An asparagine, its amide able both to donate and to accept hydrogen bonds, sits on a strand whose edge is open to a partner. That strand and a neighbouring helix with a hydrophobic face form the site on our target, a DUF2116 family Zn-ribbon domain-containing protein from Niabella.

Target sequence: MYAENQLNMPTPPSSPKKCLFCHKPVKGRSDKKFCDDYCRNNYNNAQKGNATNLIRNVNNALRKNRQLLSGHLKEGDKNIKIQRSKLQSAGFQFKYSTNQYRTKDGRTYFFCYDFGYLLLENEWVLVVRK

Starting minibinder, 71 residues: SLSEEQRRVLDRIQELNRERKYDELIRFIRRQARRGIVRILEDRRDYVIIRLGNLYIIVDRRKKILHIIQN

Backbone model:
């Protein structure tokens, strides 16, 4: 969904000798425009401007996530457990984070700025502050 | 989930972003792309978007923050 479904791009009028994205020489047929699908996909994403909308939406989601996490964790408390469904019904989007921290025992904390969460068993979520 | 090599790459990306070493971060990303560990989806002045395993990562150079999107 994010970047890979950009199928329509302007067709250059001629075969370039260099990749349209990375500018390295392109080997093979004279009509070859990209080194590989990697370069083609990056070029397509840049041409459509969809990345600006994606970045804005992710920024908005992260700010909302932070507000929701901070709203549950009262000043003075180190953490709180809340059901996943309560966060999800409030509009929390678990797939977005600003960073992740993996502990020695293999658990991963996900952060939305200065607030974060850890997924626990039985649909519990531990909310924490940095 | 990420392989151990992919996790090390993620850790380094996060470290370089935290240290605000964006020139070094972009060079590191490009090296990992040449090695096939990372796929660069967009490489612009203000941001870079990459694929790393099951993650999409946006390096937002204006706000100096990462955005990590997972499946």
């Amino acid at each position: 969904m994010y970047a890979e479904n950009q199928l329509n791009m302007p067709t250059p009028p001629s075969s370039p000798k260099k990749c349209l994205f990375c500018h390295k020489p392109v080997k093979g047929r004279s009509d070859k425009k990209f080194c590989d699908d990697y370069c083609r996909n990056n070029y397509n994403n840049a041409q459509k401007g969809n990345a600006t909308n994606l970045i804005r939406n992710v920024n908005n989601a992260l700010r909302k996530n932070r507000q929701l996490l901070s709203g549950h964790l009262k000043e003075g408390d180190k953490n709180i457990k809340i059901q996943r469904s309560k966060l999800q019904s409030a509009g929390f989007q678990f797939k977005y984070s600003t960073n992740q921290y993996r502990t020695k025992d293999g658990r991963t904390y996900f952060f939305c700025y200065d607030f974060g969460y850890l997924l626990l068993e039985n649909e519990w979520v531990l909310v924490v502050r940095k | 989930s990420l392989s151990e090599e992919q996790r090390r790459v993620l850790d380094r990306i996060q470290e370089l972003n935290r240290e605000r070493k964006y020139d070094e971060l972009i060079r590191f990303i490009r090296r990992q792309a040449r090695r096939g560990i990372v796929r660069i989806l967009e490489d612009r002045r203000d941001y870079v978007i990459i694929r790393l395993g099951n993650l999409y990562i946006i390096v937002d150079r204006r706000k100096k923050i990462l955005h990590i999107i997972q499946n």

All structures and binding changes here are computational predictions, not experimental observations.

At the start, the binder's third strand pairs with the target backbone at Lys95 and Ser97, its first helix lies against target Asn99, Gln100 and Arg102, and its sheet covers target Leu54, Ile55 and Val58. Each candidate carries swaps in the parent sequence, meaning the best binder so far, and is compared with it.

## Candidate 1: p.Arg39Glu

In the p.Arg39Glu variant, the predicted interaction with the target is preserved. Binder Arg39 lies in a loop with no lasting target contact, and glutamate only grazes target Pro12. The pose shifts, adding contacts with target Met9 and Pro10, but brings no clear benefit, so the parent sequence stays.

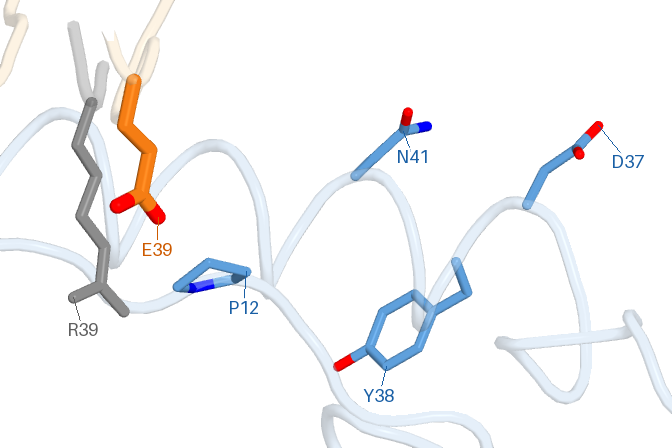
The p.Arg39Glu swap, with the old side chain gray, the new one orange, and target Pro12, Asp37, Tyr38 and Asn41 blue. These views use one predicted model apiece and draw its polar contacts as dashes; the description keeps to bonds found in a majority of the models.

## Candidate 2: p.Ile58Trp

Following p.Ile58Trp, the binder is expected to bind far less tightly. Ile58, on its second strand, rests against target Leu54 and Ile55. Tryptophan may be too bulky here, but the variant cannot be placed reliably, so there are no new contacts to check.

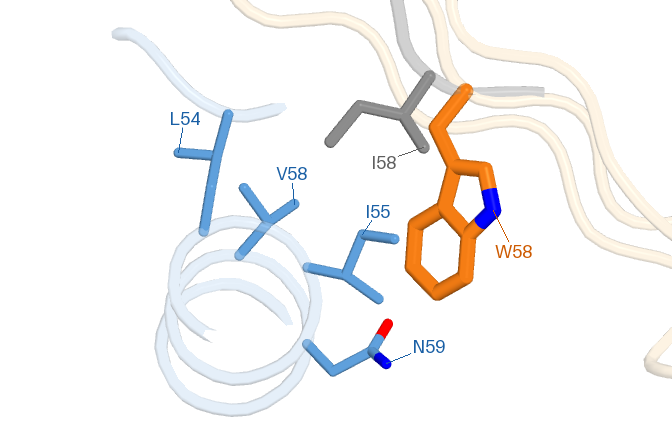
The p.Ile58Trp swap with target Leu54, Ile55, Val58 and Asn59.

## Candidate 3: p.Leu41Ile

For p.Leu41Ile, predicted binding moves in neither direction. The pose shifts, but neither side chain at this binder loop position keeps contact with the target. The swap is not retained.

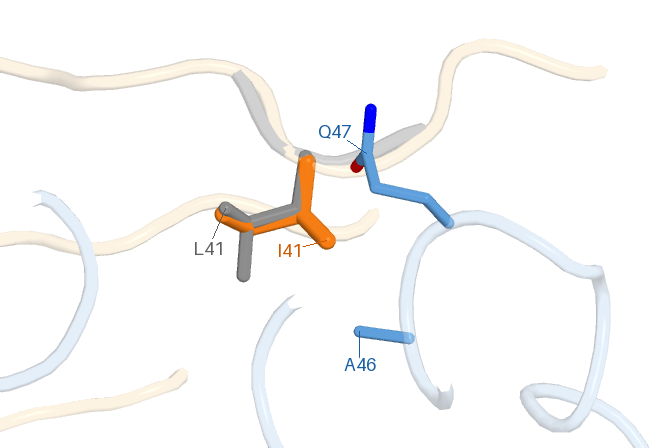
The p.Leu41Ile swap with target Ala46 and Gln47, the old binder overlaid on the new pose.

## Candidate 4: p.Glu42Pro/p.Tyr56Leu

In the p.Glu42Pro/p.Tyr56Leu variant, the modelled interaction is strengthened. Beforehand, binder loop residue Glu42 brushes target Ala51, and second-strand Tyr56 hydrogen-bonds to target Glu4. Neither replacement holds a target contact, and the shifted pose loses some packing elsewhere, so the contacts do not explain the gain. Neither swap can be credited alone, and both enter the parent sequence.

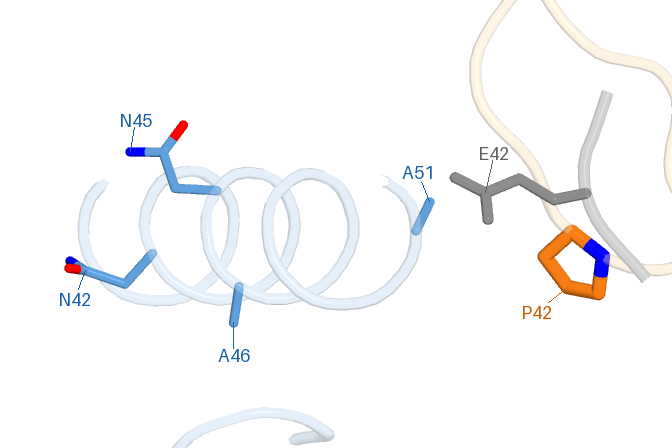
The p.Glu42Pro swap with target Asn42, Asn45, Ala46 and Ala51.

## Candidate 5: p.Leu10Phe

Following p.Leu10Phe, the binder is predicted to bind more tightly. Leu10, on its first helix, scarcely reaches target Gln100, whereas phenylalanine lies against it, plausibly because the ring offers a broader surface. As the pose shifts, binder Ile65 regains target Thr98 and Tyr113, while binder Gln14 and Gln70 lose some packing. Phe10 is carried forward.

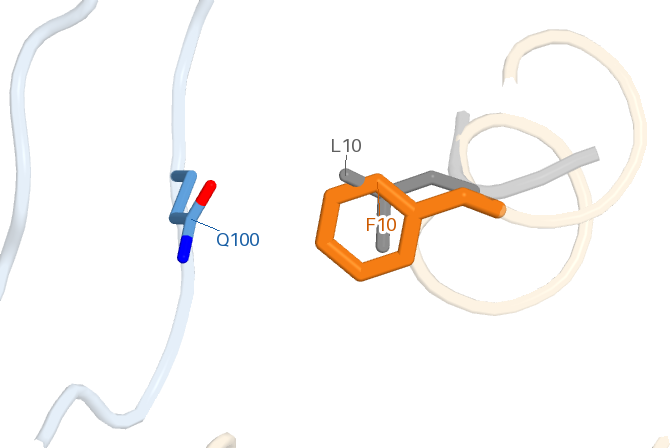
The p.Leu10Phe swap with target Gln100.

## Candidate 6: p.Ile69Phe

For p.Ile69Phe, computed binding moves sharply downward. Ile69, on the binder's third strand, touches both the target helix at Val58 and the target's Lys95 and Tyr96. Phenylalanine keeps the latter pair but loses Val58, suggesting that a flat ring fits this junction less well than a branched aliphatic chain.

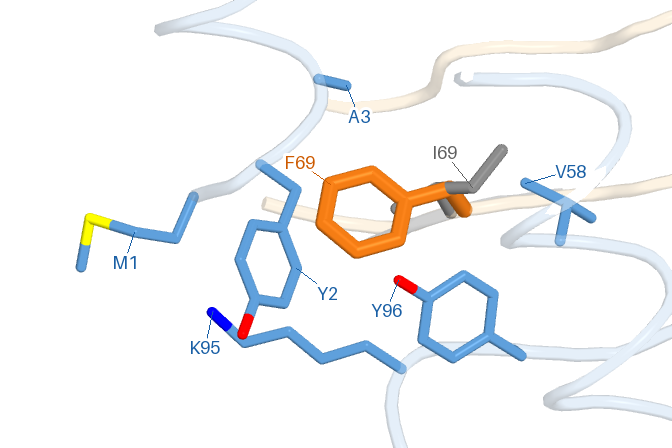
The p.Ile69Phe swap with target residues including Val58, Lys95 and Tyr96.

## Candidate 7: p.Ile65Gln

In the p.Ile65Gln variant, the predicted interaction is about unchanged. Binder Ile65, also on the third strand, leans on target Thr98 and Tyr113, while glutamine has no persistent partner. That packing therefore seems dispensable, although the parent sequence keeps Ile65.

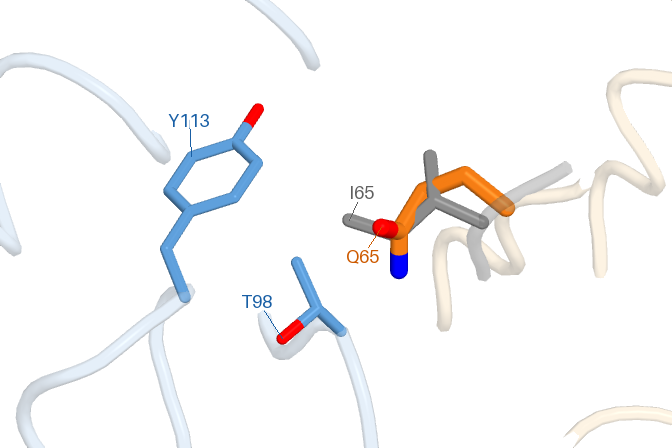
The p.Ile65Gln swap with target Thr98 and Tyr113.

## Candidate 8: p.Ile69Tyr

Following p.Ile69Tyr, the binder is expected to hold the target far less tightly. Like phenylalanine, tyrosine retains target Lys95 and Tyr96 but misses Val58. Binder Ile65 also leaves target Thr98. The similar results with and without a hydroxyl point to the ring's size or shape.

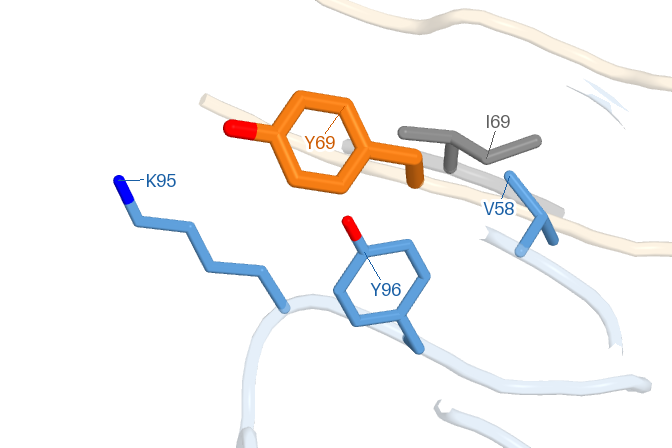
The p.Ile69Tyr swap with target Val58, Lys95 and Tyr96.

## Candidate 9: p.Gln14Asn

For p.Gln14Asn, predicted binding moves upward. Gln14, on the binder's first helix, touches target Gln100 and hydrogen-bonds to its backbone. Asparagine keeps these contacts and adds packing and hydrogen bonds with target Asn99, including a backbone bond.

Nearby, binder Asn17 now bonds to the backbone of target Thr98, and binder Arg18 bonds to and rests against Asn99. An amide one methylene shorter apparently lets this helix settle into a polar network, even as binder Ile65 loses its packing. Asn14 joins the parent sequence.

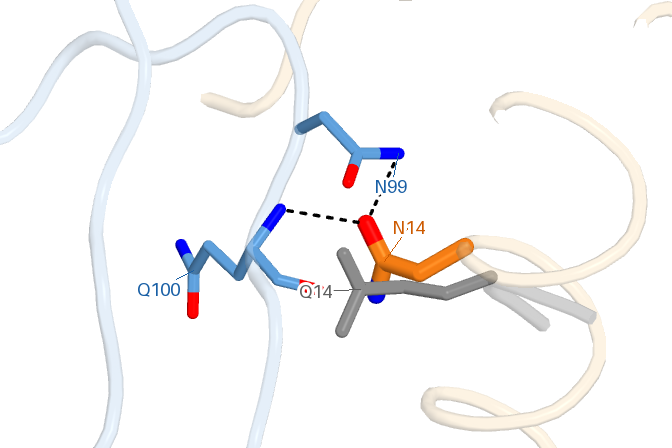
The p.Gln14Asn swap with target Asn99 and Gln100.

## Candidate 10: p.Ile68Val

In the p.Ile68Val variant, the modelled interaction is greatly weakened. Valine preserves the third strand's backbone bond to target Ser97 but loses isoleucine's packing against Asn99 and Gln100. Binder Asn14 also loses its hold on Asn99, so a single extra carbon at position 68 seems to support the neighbouring polar network.

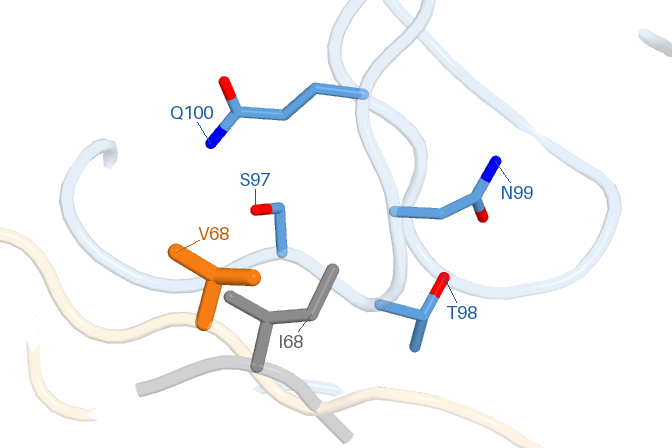
The p.Ile68Val swap with target Ser97, Thr98, Asn99 and Gln100.

## Candidate 11: p.Asn14Thr

Following p.Asn14Thr, the binder is predicted to bind far less tightly. Threonine only skims target Asn99 and Gln100, and the bonds from binder Asn17 to target Thr98 and binder Arg18 to Asn99 vanish. Its short, branched side chain probably cannot reproduce the amide's reach, and renewed packing by binder Ile65 does not compensate.

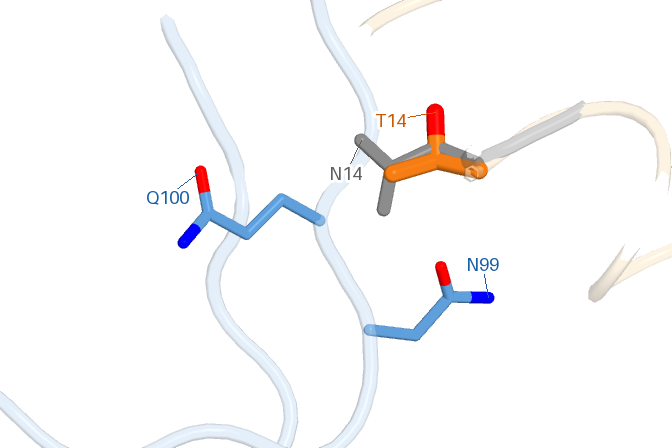
The p.Asn14Thr swap with target Asn99 and Gln100, the old binder overlaid on the new pose.

## Candidate 12: p.Asn14Gln/p.Arg44Glu

For p.Asn14Gln/p.Arg44Glu, computed binding moves downward. In a shifted pose, binder Gln14 keeps only the bond to target Gln100's backbone, and binder Asn17 and Arg18 release target Thr98 and Asn99. Binder loop position 44 trades packing along target Gly49, Asn50 and Ala51 for a hydrogen bond to Thr52. Candidate 9 suggests that the return to glutamine contributes, but Glu44's effect is not isolated.

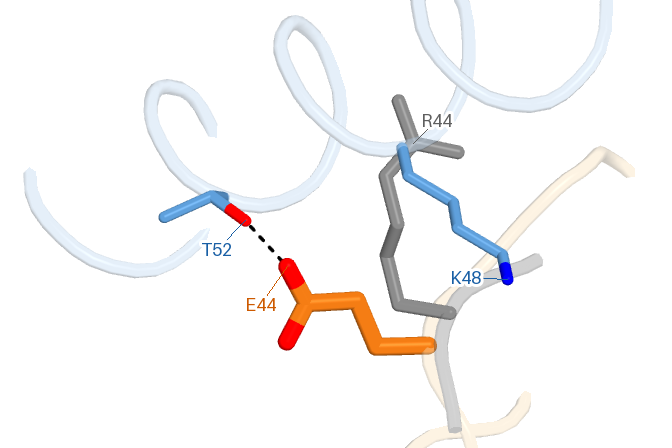
The p.Arg44Glu swap with target Lys48 and Thr52, the old binder overlaid on the new pose.

## Candidate 13: p.Asn14Glu

In the p.Asn14Glu variant, the predicted interaction is much weaker. Glutamate still touches target Asn99 and bonds to Gln100's backbone, but the pose shifts and the helix's hydrogen bonds to Asn99 and Thr98 disappear. Glutamate is longer than asparagine and its carboxylate cannot donate a hydrogen bond, and either difference may matter.

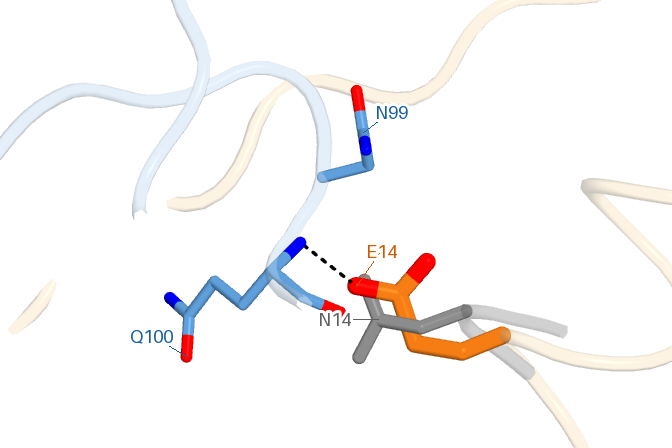
The p.Asn14Glu swap with target Asn99 and Gln100.

## Candidate 14: p.Arg18Pro/p.Arg44Pro

Following p.Arg18Pro/p.Arg44Pro, the binder is expected to bind much less tightly. Binder Arg18 engages target Asn99, Gln100 and Tyr101, whereas Pro18 holds none of them, and binder Asn14 loses Asn99 too. In the shifted pose, binder Pro44 keeps target Ala51 and exchanges Gly49 and Asn50 for Ile55. Proline lacks a backbone NH and may distort the first helix, though the two swaps cannot be separated.

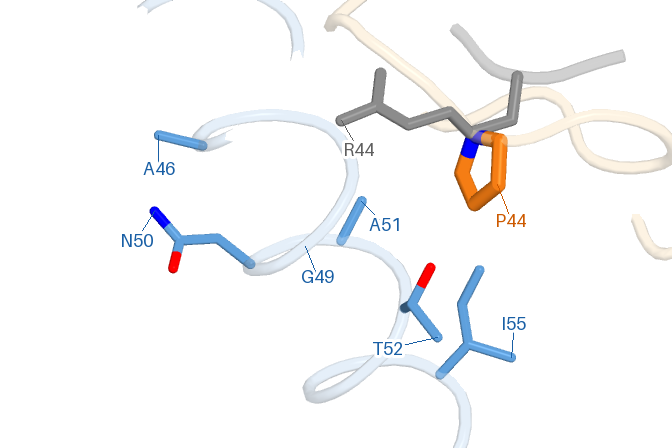
The p.Arg44Pro swap with target residues including Gly49, Asn50, Ala51 and Ile55.

## Candidate 15: p.Phe10Asn/p.Ile68Arg

For p.Phe10Asn/p.Ile68Arg, predicted binding moves steeply downward. Binder Asn10 replaces ring packing against target Gln100 with a hydrogen bond. Binder Arg68 keeps the backbone pairing and touches target Ser97 and Gln100 but leaves Asn99, to which binder Asn14 also loses a hydrogen bond. Polar groups seem poor substitutes for hydrophobic cover here, although neither swap can be blamed alone.

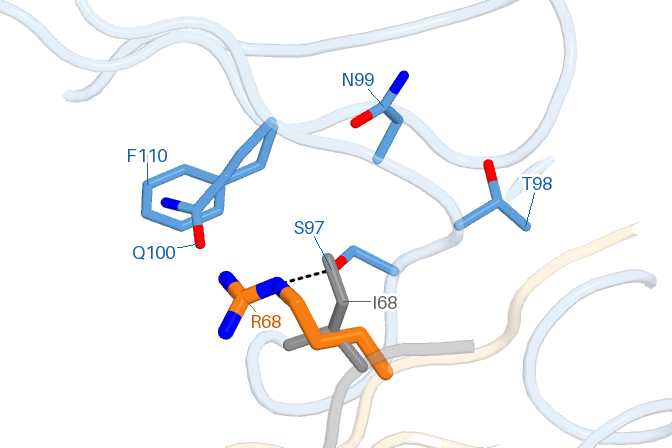
The p.Ile68Arg swap with target Ser97, Thr98, Asn99, Gln100 and Phe110.

## Candidate 16: p.Arg7Gln

In the p.Arg7Gln variant, the modelled interaction is preserved. Arg7, on the binder's first helix, lies against target Arg102 despite their shared positive charge. Glutamine keeps the packing without the charge, while binder Arg44 loses target Ala51. The repulsion appears to cost little, and the parent sequence stays.

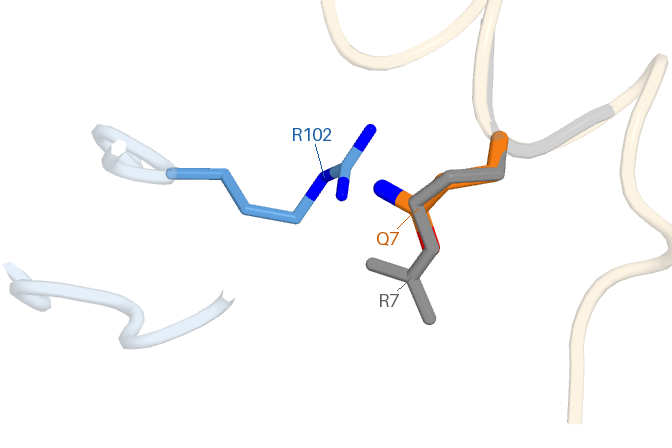
The p.Arg7Gln swap with target Arg102, the old binder overlaid on the new pose.

## What the target wants

The best design is candidate 9, which carries p.Leu10Phe/p.Gln14Asn/p.Glu42Pro/p.Tyr56Leu. It is predicted to bind far better than the start, with a confidently modelled interface.

Final sequence: SLSEEQRRVFDRINELNRERKYDELIRFIRRQARRGIVRILPDRRDYVIIRLGNLLIIVDRRKKILHIIQN

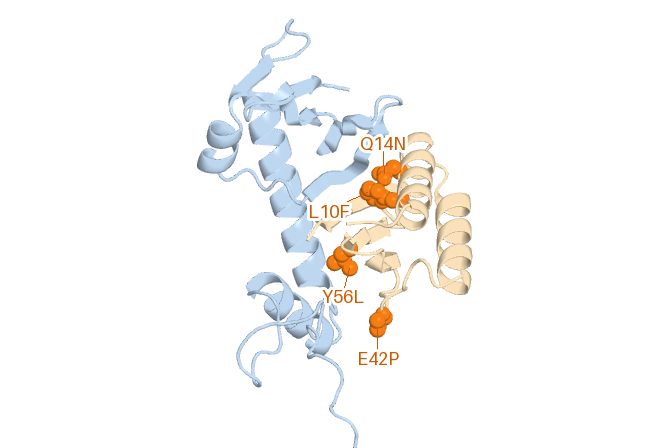
The final complex, with the target pale blue, the binder pale orange, and side chains that differ from the start as orange spheres.

The predictions favor a binder whose residues 68 and 70 pair with the backbone of target Ser97 and Lys95. On that binder strand, they favor isoleucine at 68 to cover target Asn99 and Gln100, and isoleucine at 69 to bridge Val58 and Tyr96. Binder Tyr47 and His67 also contact the target helix, though neither is varied.

On the binder's first helix, the predictions favor an aromatic ring at 10 against target Gln100 and asparagine's short amide at 14, with Asn17 and Arg18 completing the network around target Asn99. Binder positions 7, 39, 41 and 65 tolerate the swaps tried.

The predictions argue against tryptophan at 58, aromatic rings at 69, valine at 68, and threonine or the longer glutamine and glutamate at 14. Proline at 18 and polar replacements at 10 and 68 also look unfavorable, though that evidence comes only from paired swaps.